The target is a bacterial Hpt domain-containing protein, and the site lies mostly along its helices.

Target sequence: MSPEYALPGPEMPVIDESRLMAEFGGDREILAELRDLFLDHAPPLFESIRQAIADREIDVIARDGHSLKGACATYGAPRLAMICKVVELAAKAGDWATIDQHQDQFVQEYEKVFEAIGNLSVT

Starting binder, 78 residues: SNNLPPATRGRIARLEVEKQRLKDEAIALVYEVMGVKRRIAAGEATPALLAKKVRITDQVFEVGSKVLDVYFEIFALQ

Predicted structure:
């Protein structure tokens, strides 16, 4: 795999609300459930990844990075999903330099997702 | 687009079909987890049903991850 990881550009939204509405907007219960599943599962995965980076537990980073990527992809948090993919792939390759280089961005993108969800009111 | 080689257009078309299948699967799994959660809320919180909730939730995320992988594969071909 190329060492040139795909990273989110400035035009990529924190939450892709138009995609969520296009795919699931006909069923408000689905939208609400996707939000609930994300809010229930993303925080423990994020904390596990942060701790695993600190503890240099690369298999945990790969496993939980993959899971958080899936949660982000499902709910429509494309920026965080891309960063999770970078972290997951770097972990599978043993690439600590990439993990360490992007861990601050990982934290910042996670925080942006939760700020954005709080602002949406899940209308 | 029509400007891509015919083989590449065919590959993209098959990937689009697979992406839609995966999305439909994710929706079905979301409905299933909703049903499990309703049964738990109604008092049927057995160890087996709680474990099923975990398994279905993991399946939702796994299918969502596959959707993203297919999306990126389509993007890379264009």
């Amino acid at each position: 795999m190329s060492p040139e990881y795909a990273l989110p550009g400035p035009e990529m939204p924190v939450i892709d609300e138009s995609r969520l509405m296009a795919e699931f907007g006909g069923d408000r219960e689905i939208l609400a459930e996707l939000r609930d599943l994300f809010l229930d599962h993303a925080p423990p995965l994020f904390e596990s990844i942060r701790q695993a980076i600190a503890d240099r537990e690369i298999d945990v980073i790969a496993r939980d990075g993959h899971s958080l990527k899936g949660a982000c992809a499902t709910y429509g948090a494309p920026r965080l999903a891309m960063i999770c993919k970078v972290v997951e792939l770097a972990a599978k390759a043993g690439d600590w330099a990439t993990i360490d280089q992007h861990q601050d961005q990982f934290v910042q993108e996670y925080e942006k997702v939760f700020e954005a969800i709080g602002n949406l009111s899940v209308t | 687009s029509n400007n891509l080689p015919p083989a590449t257009r065919g590959r993209i078309a098959r990937l689009e079909v697979e992406k839609q299948r995966l999305k439909d699967e994710a929706i079905a799994l979301v409905y299933e987890v909703m049903g499990v959660k309703r049964r738990i809320a109604a008092g049927e919180a057995t160890p087996a049903l709680l474990a099923k909730k975990v398994r279905i939730t993991d399946q939702v995320f796994e299918v969502g991850s596959k959707v993203l992988d297919v999306y990126f594969e389509i993007f890379a071909l264009q």

The site combines a largely nonpolar patch (Leu37, Phe38, Gly70, Ala71) with charged and polar residues such as Arg19, Glu23, Glu33 and His41. Every structure and verdict here comes from computation, not measurement. Each trial edits the template, the best design so far. Edited residues are the binder's, and the partners they touch are the target's.

On the binder's first helix, Met34 rests against Glu29 and Glu33. On its second, Phe61 covers Leu37, His41, Gly70 and Ala71, and Glu62 hydrogen-bonds to His66. How is predicted binding affected by Met34Leu, Phe61Met and Glu62Val? Very negatively. Leucine keeps only Glu29, methionine keeps His41 and Ala71, and valine has no lasting partner. All three lose contacts, so any may contribute.

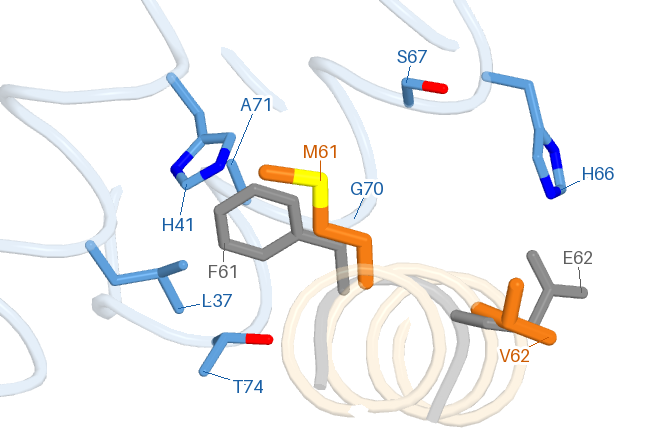
Phe61Met and Glu62Val near target Leu37, His41, His66 and Ala71, with old side chains gray, new ones orange and target residues blue. The close-ups each come from a single predicted structure, whose polar contacts are dashed; a bond that most other predictions lack is treated as absent in the text.

Val33 touches Glu33, and Asp69 forms a salt bridge with Lys69. Are Val33Pro and Asp69Asn predicted to strengthen or weaken binding? To weaken it greatly. Proline meets Leu37 instead, and neutral asparagine loses the bridge. Proline also lacks the backbone hydrogen a helix needs, which may add strain.

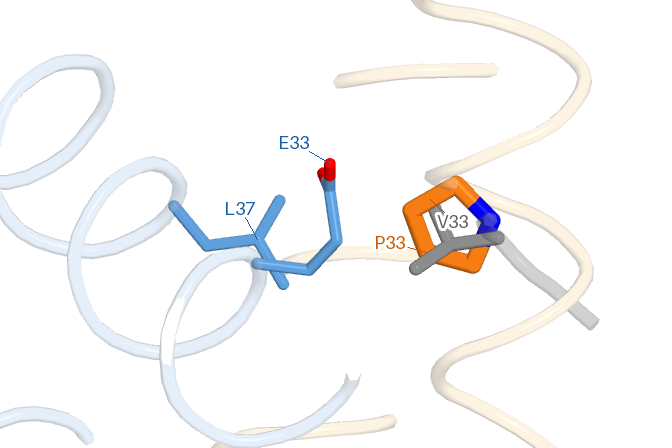
Val33Pro with target Glu33 and Leu37.

Leu49 has no lasting partner, while Glu62 bonds to His66. Is predicted binding worse or better with Leu49Ala and Glu62Ala? Better, and this becomes the template. Neither alanine holds a contact, but binder Asp58 gains hydrogen bonds to His41 and Ser67, and binder Thr57 reaches Leu37. The benefit may be indirect.

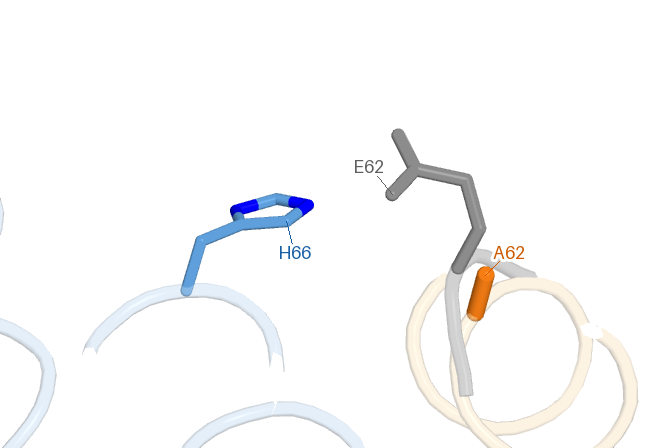
Glu62Ala with target His66.

Tyr71, on the second helix, lies against Arg19. Does Tyr71Asp make a better or a worse binder in the model? A far worse one. Aspartate makes no stable contact, and the bonds from binder Asp58 disappear. Despite its complementary charge, it is probably too short to replace the ring.

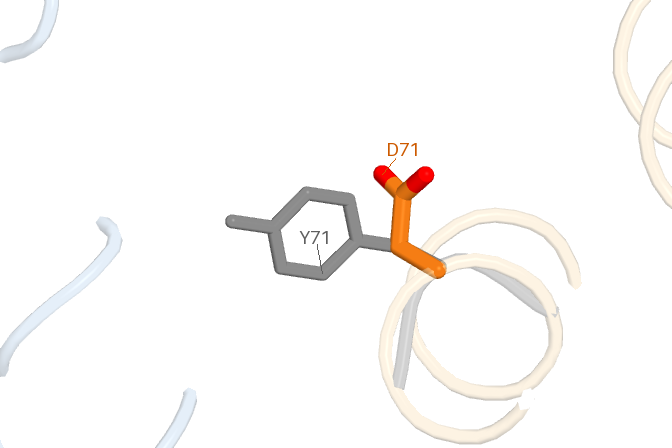
Tyr71Asp, with the old binder overlaid on the new pose and no target residue near enough to draw.

Ala62, Lys66 and Phe75 all lack steady partners. Would you expect Ala62Glu, Lys66Gln and Phe75Gln to destabilise the complex? No, it is predicted to be stabilised, and all three enter the template. Glutamate regains the His66 bond, while neither glutamine engages the target. Since removing this glutamate also accompanied a gain, we cannot simply credit its return.

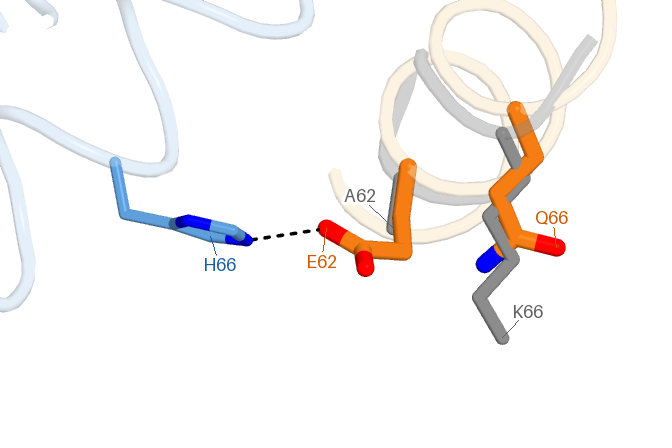
Ala62Glu and Lys66Gln with target His66.

Lys23 forms a salt bridge with Glu23 and bonds to its backbone. Val60 grazes Leu34 and Leu37, and Phe61 now spans Leu37, Phe38, His41, Ala71 and Thr74. Do Lys23Val, Val60Ala and Phe61Tyr weaken or strengthen the modelled grip? They weaken it sharply. Valine merely touches Glu23, alanine skims Thr74, and tyrosine bonds to the Leu37 backbone but loses Phe38. Both the lost charge pair and the altered packing could matter.

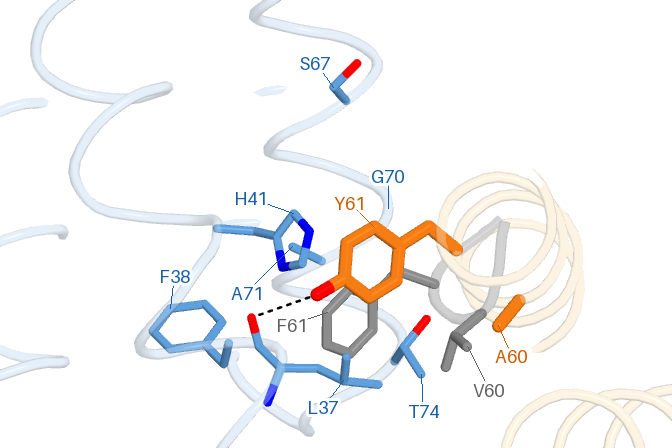
Phe61Tyr and Val60Ala near target Leu37, Phe38, His41 and Thr74.

Ala26 touches Phe24, Phe61 fills its patch, and Glu62 holds His66. How is predicted binding affected by Ala26Asn, Phe61Leu and Glu62Ala? It isn't, really, and the template stays. The binder shifts: asparagine hydrogen-bonds to Thr74, leucine keeps only Ala71, and alanine brushes His66. New contacts may offset the losses.

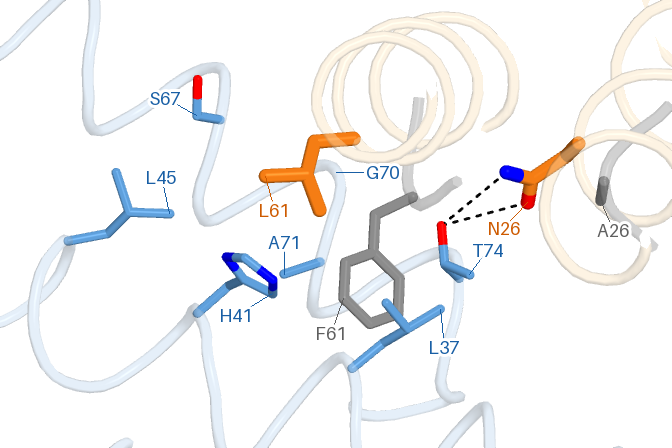
Phe61Leu and Ala26Asn near target Leu37, His41, Ala71 and Thr74.

In this template Tyr71 both leans on Arg19 and hydrogen-bonds to it. Is Tyr71His predicted to strengthen or weaken binding? To weaken it. Histidine keeps the packing but loses the bond. Taken with the aspartate result, this suggests that tyrosine's broad ring and long reach both help.

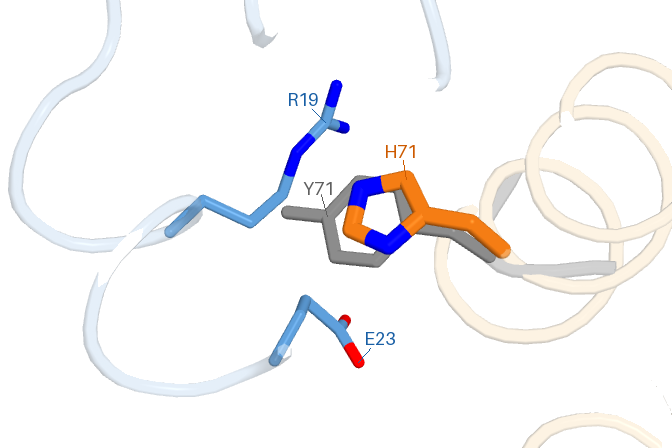
Tyr71His with target Arg19 and Glu23, the old binder overlaid on the new pose.

Ala26 meets Phe24, Met34 lies across Glu29 and Glu33, and Glu62 reaches His66. Is predicted binding worse or better with Ala26Leu, Met34Ser and Glu62Asp? Much worse. Leucine meets Thr74 instead, serine bonds to Glu29, and aspartate still bonds to His66. Binder Asp58, however, loses both its hydrogen bonds, so the shorter side chains may disturb how the helices sit.

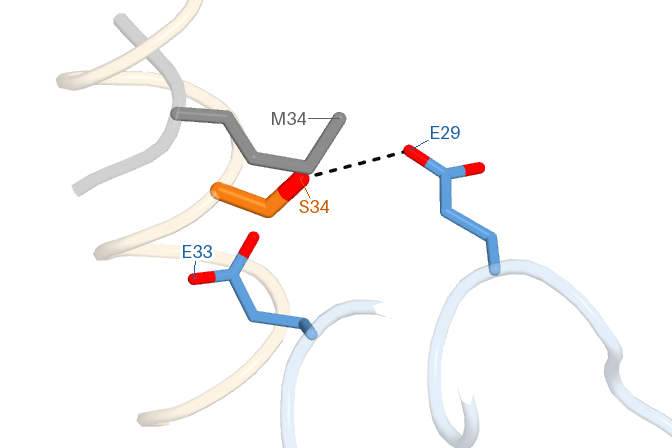
Met34Ser with target Glu29 and Glu33.

Lys23 pairs with Glu23, Val54 scarcely reaches His41, and Phe61 occupies its patch. Do Lys23Trp, Val54Tyr and Phe61Tyr make a better or a worse binder in the model? A worse one. The binder moves, and tryptophan hydrogen-bonds to Glu23 but cannot form a salt bridge. Tyr54 remains marginal and Tyr61 again misses Phe38, so added bulk apparently fails to compensate.

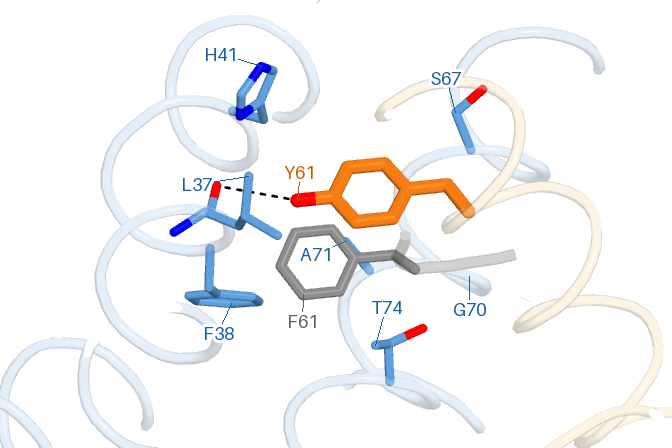
Phe61Tyr near target Leu37, Phe38, His41 and Gly70.

Starting from those same Lys23 and Phe61 contacts, would you expect Lys23Phe and Phe61Ile to destabilise the complex? Yes, that is the prediction. In a shifted pose, phenylalanine touches Glu23 and Phe24, while isoleucine meets His41, Ser67 and Gly70, leaving Leu37 and Phe38. Lost charge pairing may contribute, as binder Lys19 also loses its bridge to Glu23.

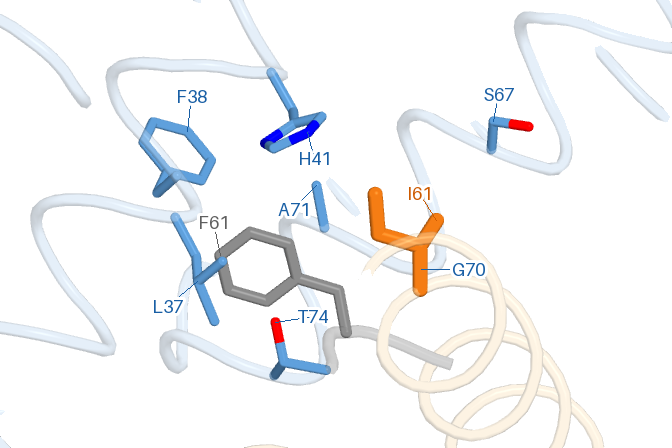
Phe61Ile near target Leu37, Phe38, His41, Ser67 and Gly70.

Lys37, on the first helix, forms a salt bridge with Glu33. Does Lys37Met weaken or strengthen the modelled grip? It weakens it. Methionine settles against Leu37 and the bridge is gone. Because this lone edit keeps a long side chain, the missing charge is the likely cause.

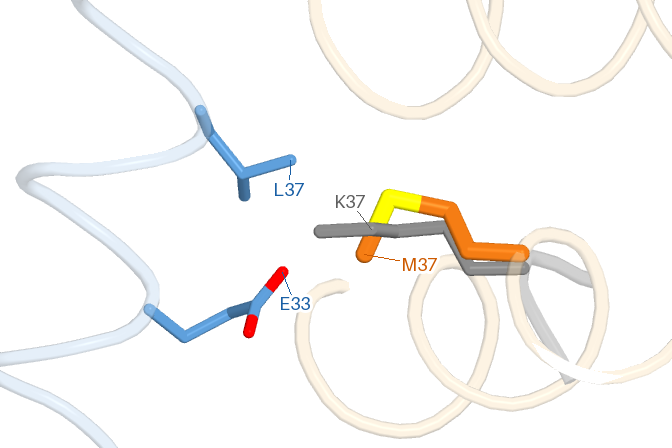
Lys37Met with target Glu33 and Leu37.

Phe72, on the second helix, makes only glancing contact with Arg19. How is predicted binding affected by Phe72Asp? Positively, and it joins the template. Aspartate forms a salt bridge with Arg19, while binder Val67 reaches Phe24 and binder Leu68 reaches Glu23 and Thr74. An underused ring gives way to a charge pair, probably anchoring this end. Notice that the same amino acid fared badly one position earlier.

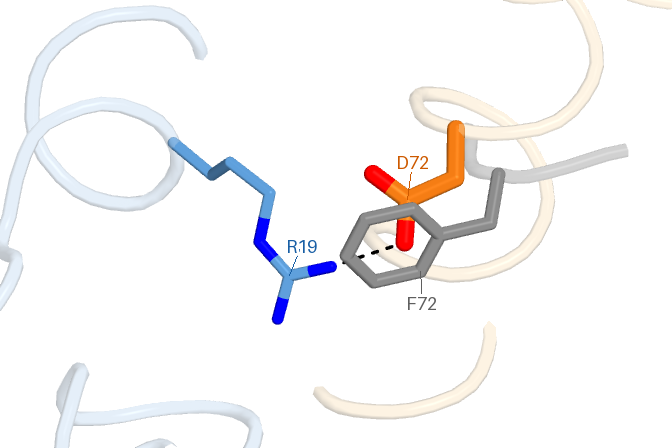
Phe72Asp with target Arg19.

Ile27 touches Ile30, Val54 grazes His41, and Thr57 lies against Leu37 and His41. Are Ile27Thr, Val54Ser and Thr57Leu predicted to strengthen or weaken binding? To weaken it substantially. All three keep their partners, so their own contacts do not explain the drop. Farther along, binder Val67 and Leu68 lose their recent gains.

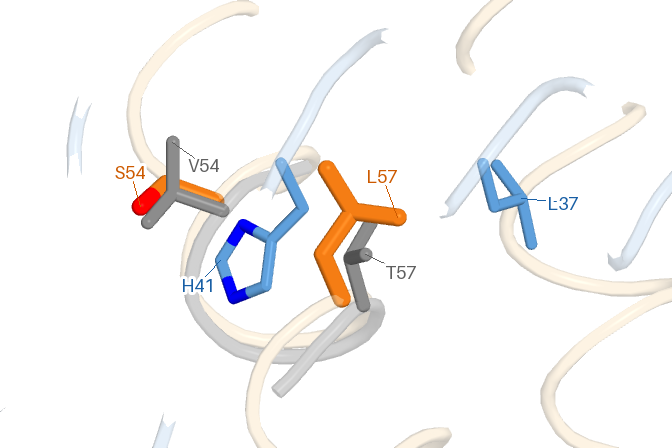
Thr57Leu and Val54Ser with target Leu37 and His41.

Asp72 pairs with Arg19, and Gln75 has no regular partner. Is predicted binding worse or better with Asp72Phe and Gln75Phe? Far worse. Phe72 lands on Met12, and Phe75 finds no lasting contact. Losing the bridge is a plausible cause, though the edit at 75 may share the blame.

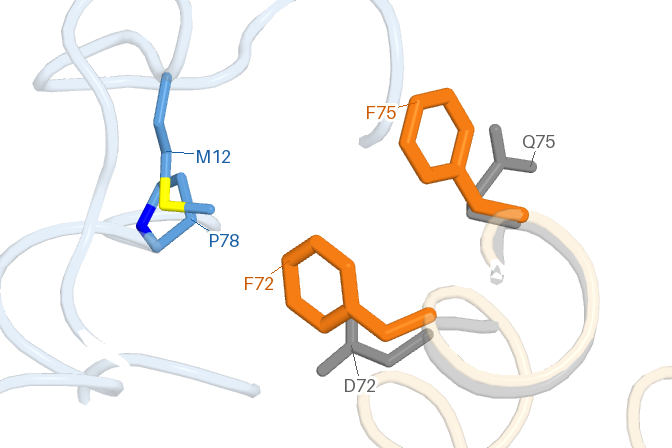
Asp72Phe and Gln75Phe with target Met12 and Pro78, the old binder overlaid on the new pose.

Lys19, on the first helix, forms a salt bridge with Glu23, and Phe61 still spans its patch. Do Lys19Tyr and Phe61Val make a better or a worse binder in the model? A much worse one. The binder shifts, tyrosine has no stable partner, and valine touches only Ser67, Gly70 and Ala71. Losing a charge pair and broad packing together probably explains it.

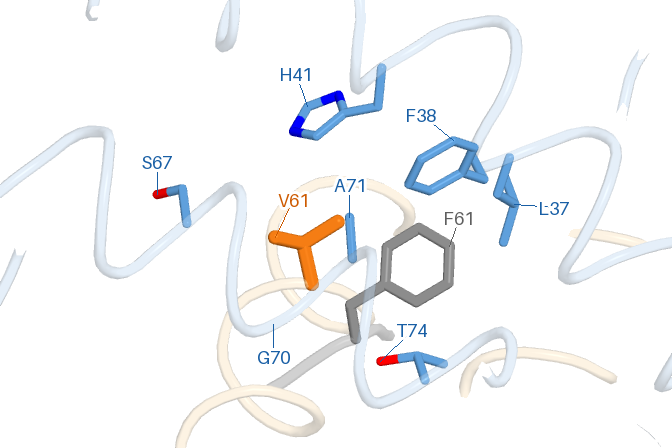
Phe61Val near target Leu37, Phe38, Ser67, Gly70 and Ala71.

The best design overall carries Leu49Ala, Lys66Gln, Phe72Asp and Phe75Gln, with Glu62 restored. It is predicted to bind far better than the start, through a confidently modelled interface.

Final binder: SNNLPPATRGRIARLEVEKQRLKDEAIALVYEVMGVKRRIAAGEATPAALAKKVRITDQVFEVGSQVLDVYDEIQALQ

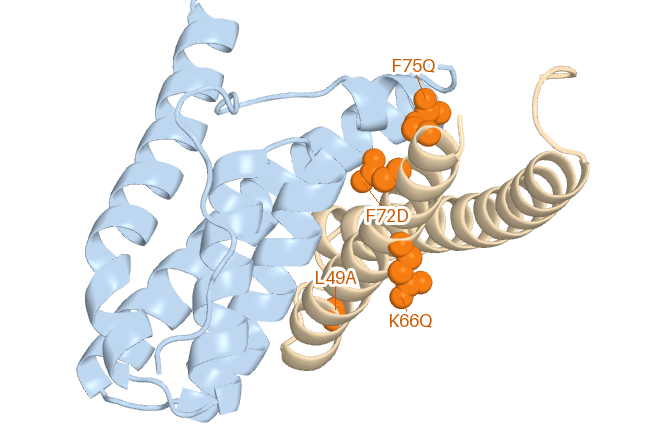
The final complex, with the target pale blue, the binder pale orange and side chains that differ from the start as orange spheres.

What does this target want? The predictions favor matched charges around a nonpolar center. Single edits give the firmest evidence: lysine at binder position 37 for target Glu33, and tyrosine at 71 and aspartate at 72 for target Arg19. Grouped edits also support binder Lys19 and Lys23 facing target Glu23, and binder Phe61 across target Leu37, Phe38 and His41. That phenylalanine is never tested alone, and one design with leucine there holds level.

Binder Met34, Thr57 and Asp58 supply further packing and hydrogen bonds, while position 62 accommodates glutamate or alanine. The predictions argue against trading salt bridges for hydrophobic bulk, against shrinking Tyr71 and, more tentatively, against proline within the first helix.